Mutational analysis of a nanobody designed against a gp18 domain protein

The target was the cyanophage baseplate Pam3 plug gp18 domain-containing protein.

Target sequence: MIEITLKAGSANAHQRFTQRLGDNLLEFRVNYLAYQEVPLWVLDIYRDGAPVALGLGLNSGAVMTEGYNLPDDIGRLIFVGAEATLDNLGKDNHLVWLPA

Starting nanobody, numbered sequentially along the chain: QVQLVEYGGGSVQAGGYLRLSCVASGSTSDIFEMGWYRQAPGKERELVASILYVGLTAYADSVKGRFTISRDNAKNTVYLQMNSLKPEDTAVYYCAALLESDLTHDYWGQGTQVTVSS

The predicted pose of the binder on its target:
Amino acid sequence: MIEITLKAGSANAHQRFTQRLGDNLLEFRVNYLAYQEVPLWVLDIYRDGAPVALGLGLNSGAVMTEGYNLPDDIGRLIFVGAEATLDNLGKDNHLVWLPA
Amino acid sequence: QVQLVEYGGGSVQAGGYLRLSCVASGSTSDIFEMGWYRQAPGKERELVASILYVGLTAYADSVKGRFTISRDNAKNTVYLQMNSLKPEDTAVYYCAALLESDLTHDYWGQGTQVTVSS
Repeated sequence: MIEITLKAGSANAHQRFTQRLGDNLLEFRVNYLAYQEVPLWVLDIYRDGAPVALGLGLNSGAVMTEGYNLPDDIGRLIFVGAEATLDNLGKDNHLVWLPA
Repeated sequence: QVQLVEYGGGSVQAGGYLRLSCVASGSTSDIFEMGWYRQAPGKERELVASILYVGLTAYADSVKGRFTISRDNAKNTVYLQMNSLKPEDTAVYYCAALLESDLTHDYWGQGTQVTVSS
């Protein structure tokens, strides 16, 4: 199990980074969408510049790899802990990867 | 399948402390996460604290610095140390577990009442 580090706060409201998950090298883009009725953090995943999964809400208890067309050996991504706010992301909640 | 049993609820005065414990039995080697939730009358159930098998913890803002979650994996037991208790902490406290085999299905204990009087 690996925790994927996320950064909170308005300075990090649009963050992106490369993350290796097993044999898969992916780009994670994490954005805070302030304009919605209930603002939320959203994850988009890219591989070699092409979208793999878009619009994954970082809600507590979400299994973000279920039901999406991801690589067979990606394993599972789950967001756990307190409901995400602008300022608590990665502090009292955790994006974790479970290998296949 | 797991079964969860909570212990340690009760009544205390504001400023007091309690320690809750939750003992898991059954398929305990499959536990990914355990946690404490609470529900006051007329409110929705809310997360209080959780702990992953690897020791990562999460707390609700309302309990940070006052409550501490910990685990004893050898005893399949999770503890909630509750310090500096306030009347607004009054609720039924539930233990919950999430198994790696089915991350979409939570297991729940029957709950234990915590009452904090002024």

All structures and effects on binding described here were computed rather than measured.

(1) Mutating the binder's Ser50 to Glu in CDR2 and Leu103 to Tyr in CDR3 was expected to lower affinity for the target. The mutations added a negative charge and an aromatic ring. Neither this variant nor the starting design, which remained the incumbent, could be placed reliably on the target, so contacts could not explain the result.

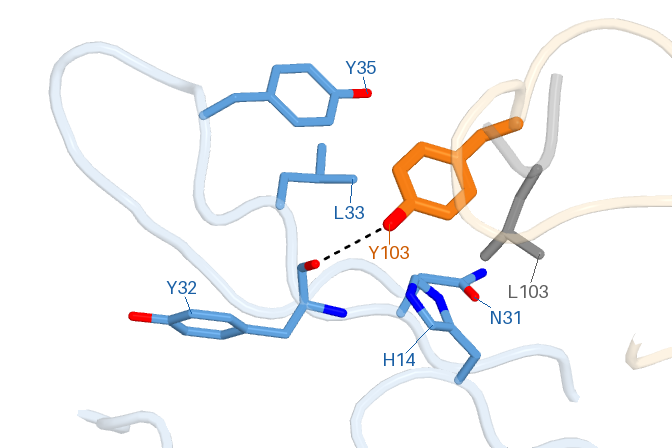
Leu103 to Tyr near target His14, Tyr32 and Tyr35, with the old binder overlaid on the new pose (old side chain gray, new orange, target residues blue). Throughout, dashed lines are the polar contacts of just the one model drawn; the description keeps to bonds found in a majority of the models.

(2) Incorporating Thr57 to Ser and Ala58 to Val was predicted to reduce affinity. These CDR2 neighbours respectively lost a methyl group and gained hydrophobic branching, and the binding mode stayed uncertain.

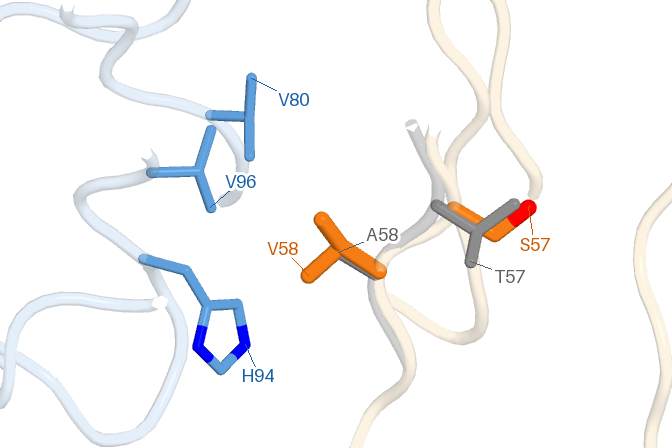
Thr57 to Ser and Ala58 to Val near target Val80, His94 and Val96, with the old binder overlaid on the new pose.

(3) Leu56 to Tyr with Thr57 to Ser, both in CDR2, likely made a looser binder than the incumbent, as modelled. A phenol ring replaced an aliphatic side chain, but no dependable contacts emerged for either position.

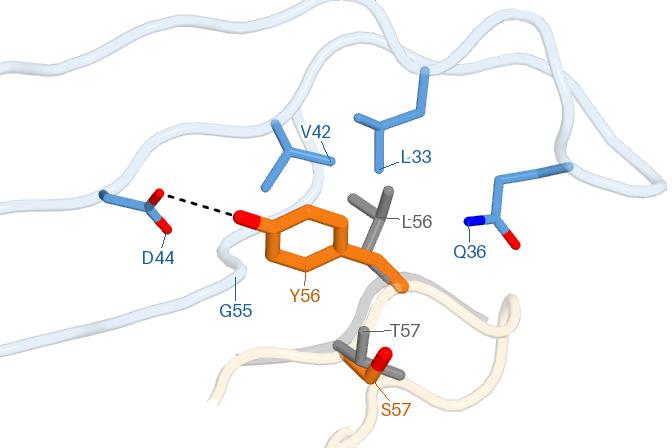
Leu56 to Tyr and Thr57 to Ser near target Leu33, Gln36 and Val42, with the old binder superimposed.

(4) Phe32 to Tyr in CDR1, with Leu52 to Phe, Thr57 to Ser and Ala58 to His in CDR2, was expected to weaken binding. Three side chains grew, and the pose remained unresolved. Ser57 had again accompanied a predicted loss, but never as the sole mutation.

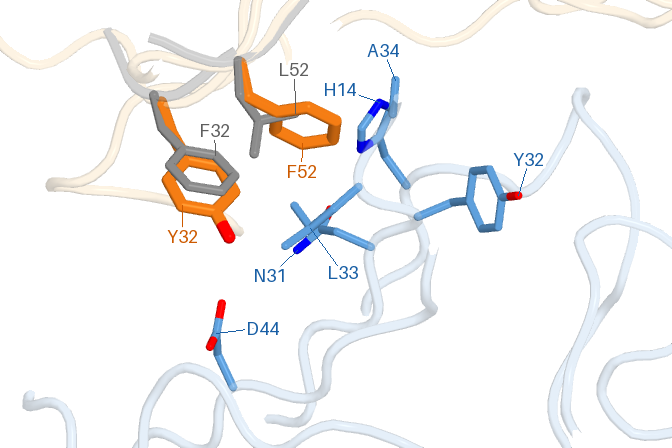
Phe32 to Tyr and Leu52 to Phe near target His14, Asn31 and Leu33, with the old binder superimposed.

(5) Introducing Ser50 to Arg and Tyr59 to Phe in CDR2, plus Leu98 to His and Leu103 to Ile in CDR3, reduced computed affinity. No trustworthy pose resulted. Both charges had now fared poorly at binder position 50, though alongside other mutations.

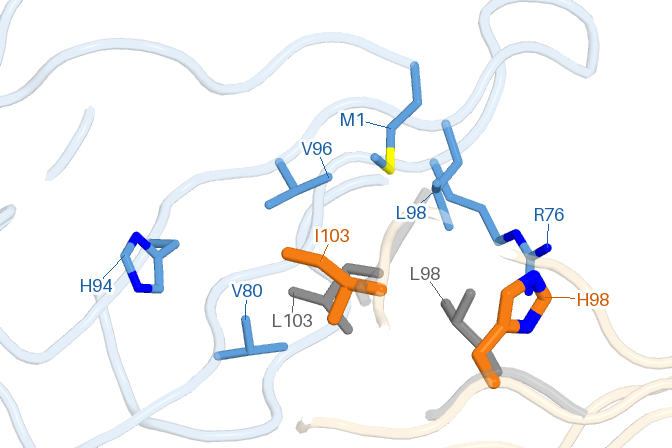
Binder Leu98 to His and Leu103 to Ile near target Arg76, Val80 and Leu98, with the old binder superimposed.

(6) Thr57 to Ser with Leu103 to Ile gave a predicted looser binder than the incumbent. Both were conservative, keeping a hydroxyl in CDR2 and a hydrophobe in CDR3, and the placement was too uncertain to suggest a cause.

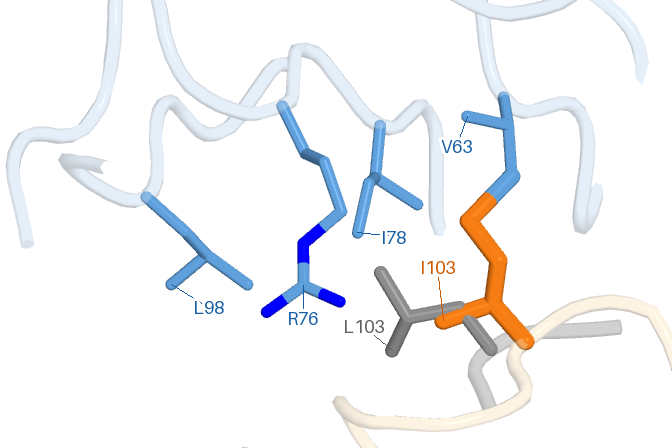
Leu103 to Ile beside target Val63, Arg76, Ile78 and Leu98.

(7) Phe32 to Val, Val54 to Asp, Ala58 to Gly and His105 to Gln, spanning all three CDRs, were expected to lower affinity. Together they removed nonpolar surface, which may have mattered, although no credible pose was available to support this.

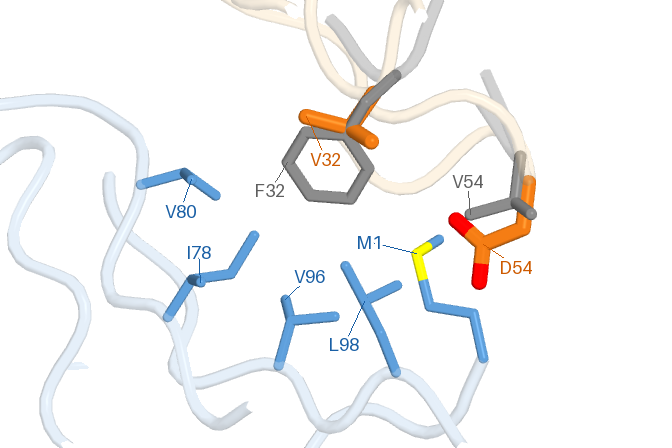
Phe32 to Val and Val54 to Asp beside target Met1, Ile78, Val80 and Val96.

(8) Incorporating Ser50 to Gly in CDR2 and Leu98 to Val in CDR3 was predicted to cost affinity. Both side chains shrank, and the nanobody's position on the target remained unsettled.

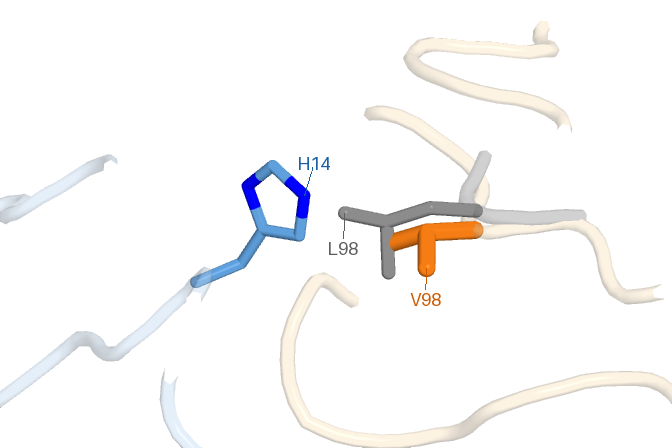
Binder Leu98 to Val near target His14, with the old binder superimposed.

(9) Ser50 to Thr with Leu52 to Phe likely loosened modelled binding relative to the incumbent. This variant enlarged two CDR2 side chains while keeping their polarity, and likewise yielded no interpretable contacts.

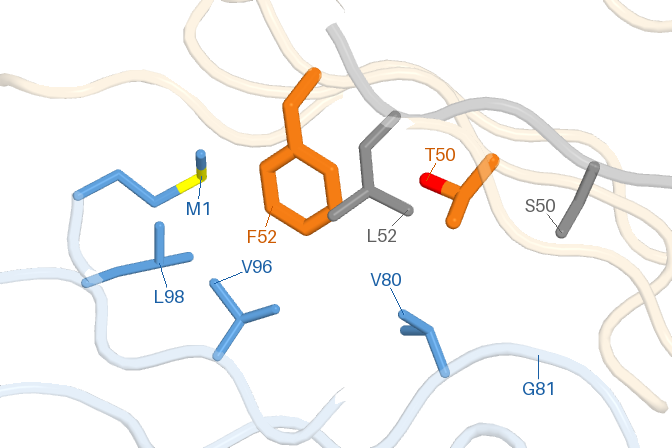
Ser50 to Thr and Leu52 to Phe beside target Met1, Val80, Gly81 and Val96.

(10) Glu33 to Asp in CDR1 and Leu56 to Phe in CDR2 were expected to diminish affinity. Without a reliable complex, the effects of the shorter acid and the larger hydrophobe could not be traced.

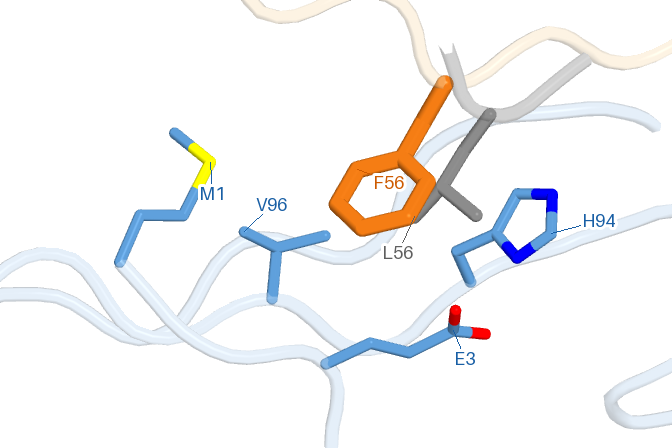
Leu56 to Phe beside target Met1, Glu3, His94 and Val96.

(11) Incorporating Thr57 to Ile and Ala58 to Ser in CDR2 was predicted to boost affinity, and this variant became the incumbent. Unlike the starting design, it adopted a defined pose. Binder Ile57 made a backbone hydrogen bond to target His94. Binder Ser58 lay against target Gly81 and Asp92, hydrogen bonding to the Asp92 backbone and to His94. A small hydroxyl side chain plausibly suited this polar spot better than Ala, Val, His or Gly, although its contribution was not separated from that of Ile57.

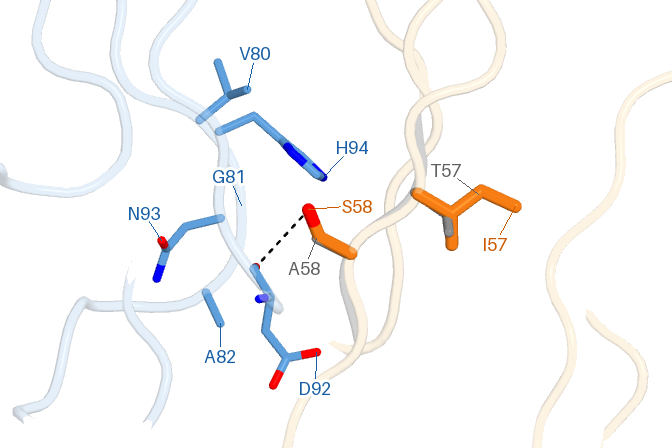
Thr57 to Ile and Ala58 to Ser beside target Gly81, Asp92 and His94.

(12) Ile57 to Leu with Leu103 to Phe likely made a far looser binder than the incumbent, by prediction. Binder Leu103 had rested against target Arg76, Ile78 and Leu98, and Ile57 had bonded to target His94, but the variant had no dependable pose. A rigid ring may have fitted the largely aliphatic surface under CDR3 poorly, though either mutation could have been responsible.

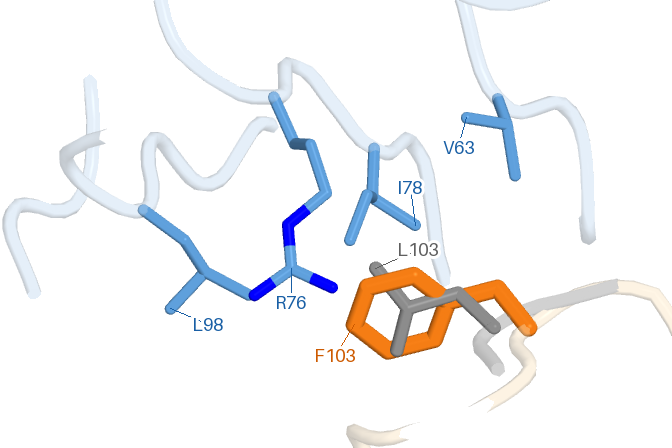
Leu103 to Phe beside target Val63, Arg76, Ile78 and Leu98.

(13) Tyr59 to Leu and Leu98 to Ile in the binder were expected to lower affinity. Tyr59 had only grazed target Ala82 and Asp92, and binder Leu98 had brushed target Ile78. The pose became uncertain, which such light contacts did not readily explain.

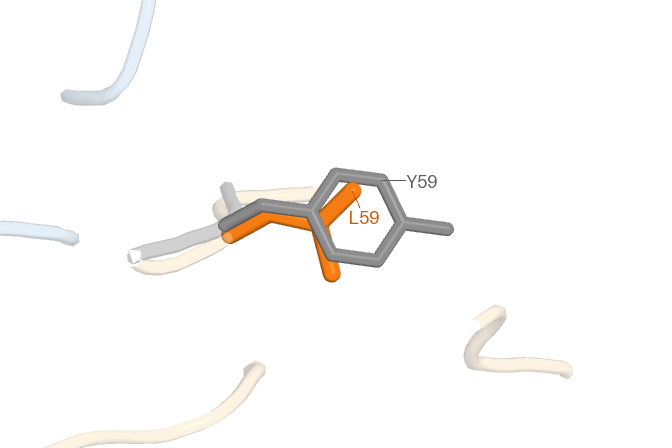
Tyr59 to Leu, with no target residue close enough to draw.

(14) Combining Tyr59 to Leu with Leu103 to Ala was predicted to reduce affinity sharply, and the defined pose was again lost. Alanine probably could not cover target Arg76, Ile78 and Leu98 as leucine had. The previous variant shared Leu59 and suffered less, pointing towards binder position 103, where Tyr, Ile and Phe had also accompanied predicted losses.

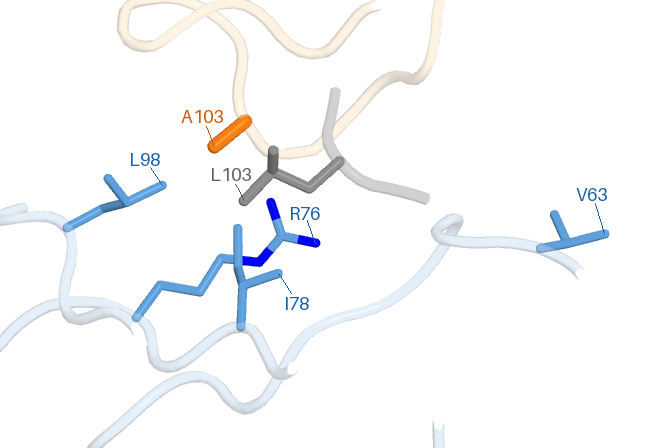
Leu103 to Ala beside target Val63, Arg76, Ile78 and Leu98.

(15) Ile57 to Leu with Leu98 to Arg likely made a tighter binder than the incumbent, as modelled, and both were carried forward. Leu57 kept the backbone hydrogen bond to target His94. Where binder Leu98 had scarcely reached target Ile78, the longer Arg98 met target Gly61 and hydrogen bonded to its backbone, a plausible source of the gain. Elsewhere, binder Phe32 and Glu100 gained packing on target Val80 and Leu98 respectively, while binder Leu52 and Ser58 lost packing on target Met1 and Asp92. The tolerance of Leu57 also cast suspicion on Phe103 in variant 12.

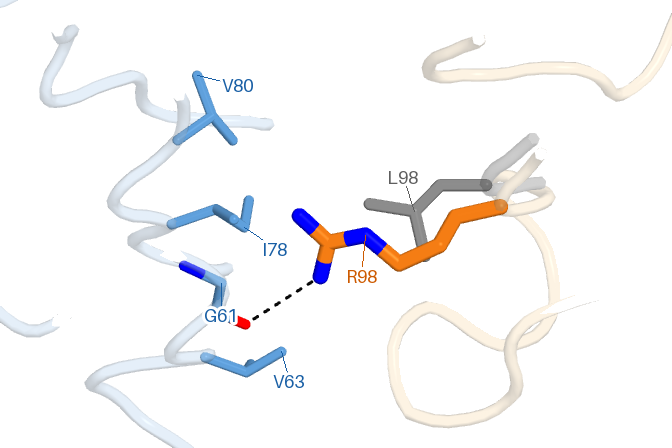
Binder Leu98 to Arg beside target Gly61, Val63, Ile78 and Val80.

(16) Val54 to Asn in CDR2 and His105 to Arg in CDR3 were expected to lower affinity. Asn54 lay against target Met1 as valine had, and neither residue at binder position 105 made a lasting contact. Binder Leu52 regained target Met1, but Arg98 lost its packing against target Gly61, suggesting an indirect cost in CDR3.

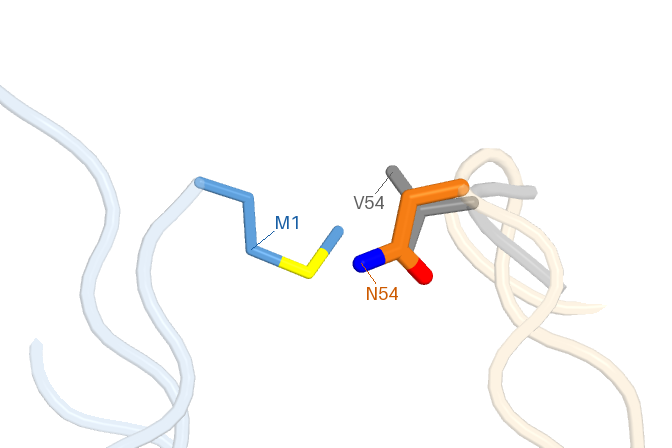
Val54 to Asn beside target Met1.

(17) Incorporating Glu33 to Asp in CDR1, with Ser50 to Asp, Tyr53 to Arg and Tyr59 to Ile in CDR2, was predicted to reduce affinity greatly. The shorter Asp33 lost target Val80, and Asp50 lost a faint contact with target Gly81. Arg53 only skimmed target Met1, where tyrosine had packed, and Ile59 grazed target Asp92 but no longer Ala82. In CDR3, Arg98 stopped packing against target Gly61, while Glu100 lost both its salt bridge to target Arg76 and its contact with target Leu98. New charges beside a largely nonpolar surface may have disturbed the whole interface, but no single mutation could be blamed.

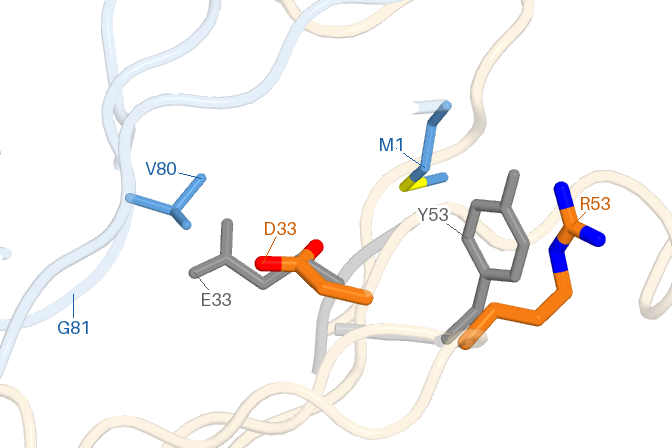
Glu33 to Asp and Tyr53 to Arg beside target Met1, Val80 and Gly81.

(18) Tyr53 to Ser, Val54 to Asn and Leu57 to Thr in CDR2, with Thr104 to Ser in CDR3, gave a predicted tighter binder, which replaced the incumbent. The smaller Ser53 and Ser104 only brushed target Met1 and Glu66 respectively, where their predecessors had packed. Asn54 retained target Met1, and Thr57 kept the backbone bond to target His94. Binder Leu52 gained packing against target Met1 and Val96, while framework Leu47 lost target Ala82. Trimming Tyr53 may have let Leu52 settle closer, although this was not isolated. Asn54 had now appeared in both a predicted gain and a loss, so it seemed tolerable in a suitable context.

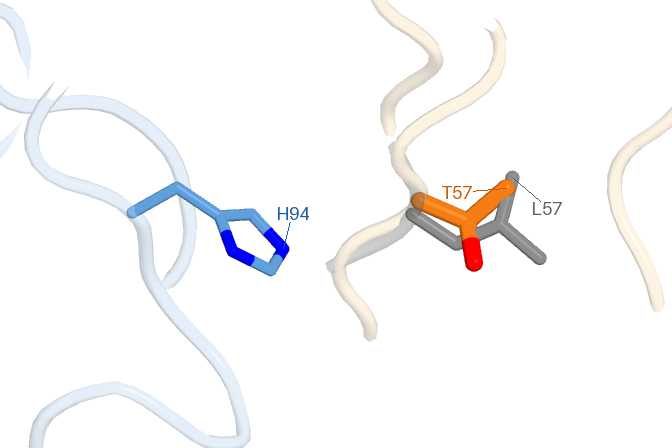
Leu57 to Thr beside target His94.

Variant 18 was the best overall and was predicted to bind far better than the starting design, although its interface was modelled with only moderate confidence. It carried Tyr53 to Ser, Val54 to Asn, Ala58 to Ser, Leu98 to Arg and Thr104 to Ser, with position 57 back at its original threonine.

Final sequence: QVQLVEYGGGSVQAGGYLRLSCVASGSTSDIFEMGWYRQAPGKERELVASILSNGLTSYADSVKGRFTISRDNAKNTVYLQMNSLKPEDTAVYYCAARLESDLSHDYWGQGTQVTVSS

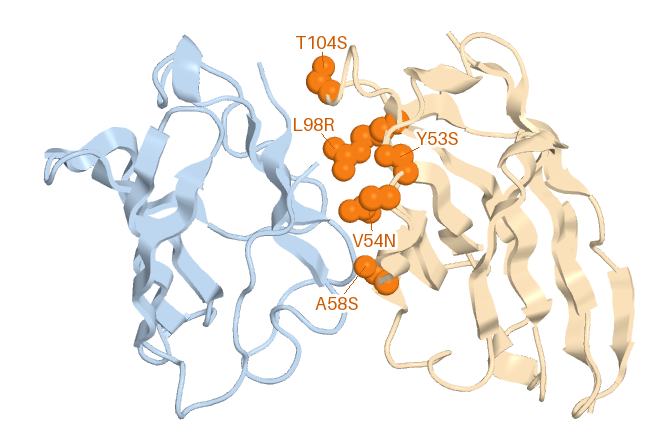
The final complex, with the target pale blue, the binder pale orange and side chains that differ from the start as orange spheres.

Overall, the predictions favored hydrophobic cover for the target's nonpolar face. Binder Phe32 spanned target Met1, Ile78, Val80, Val96 and Leu98, binder Leu52 shared Met1, Val80 and Val96, and binder Leu103 covered target Val63 and Ile78. Binder Glu33 added packing against target Val80, as did Leu56 against target Glu3 and His94.

Around this core, they favored polar anchors on the binder: a small serine at 58 for the target's Asp92 backbone, a long arginine at 98 for its Gly61 backbone, and Glu100 and framework Lys64 for salt bridges to its Arg76 and Asp92. Binder position 57 kept its backbone bond to target His94 with Ile, Leu or Thr. The predictions argued against replacing binder Leu103 or Tyr59, shortening Glu33 or charging position 50, although each was tried only in combination. Framework Asp61 remained close to target Asp92, a possible repulsion that no variant tested.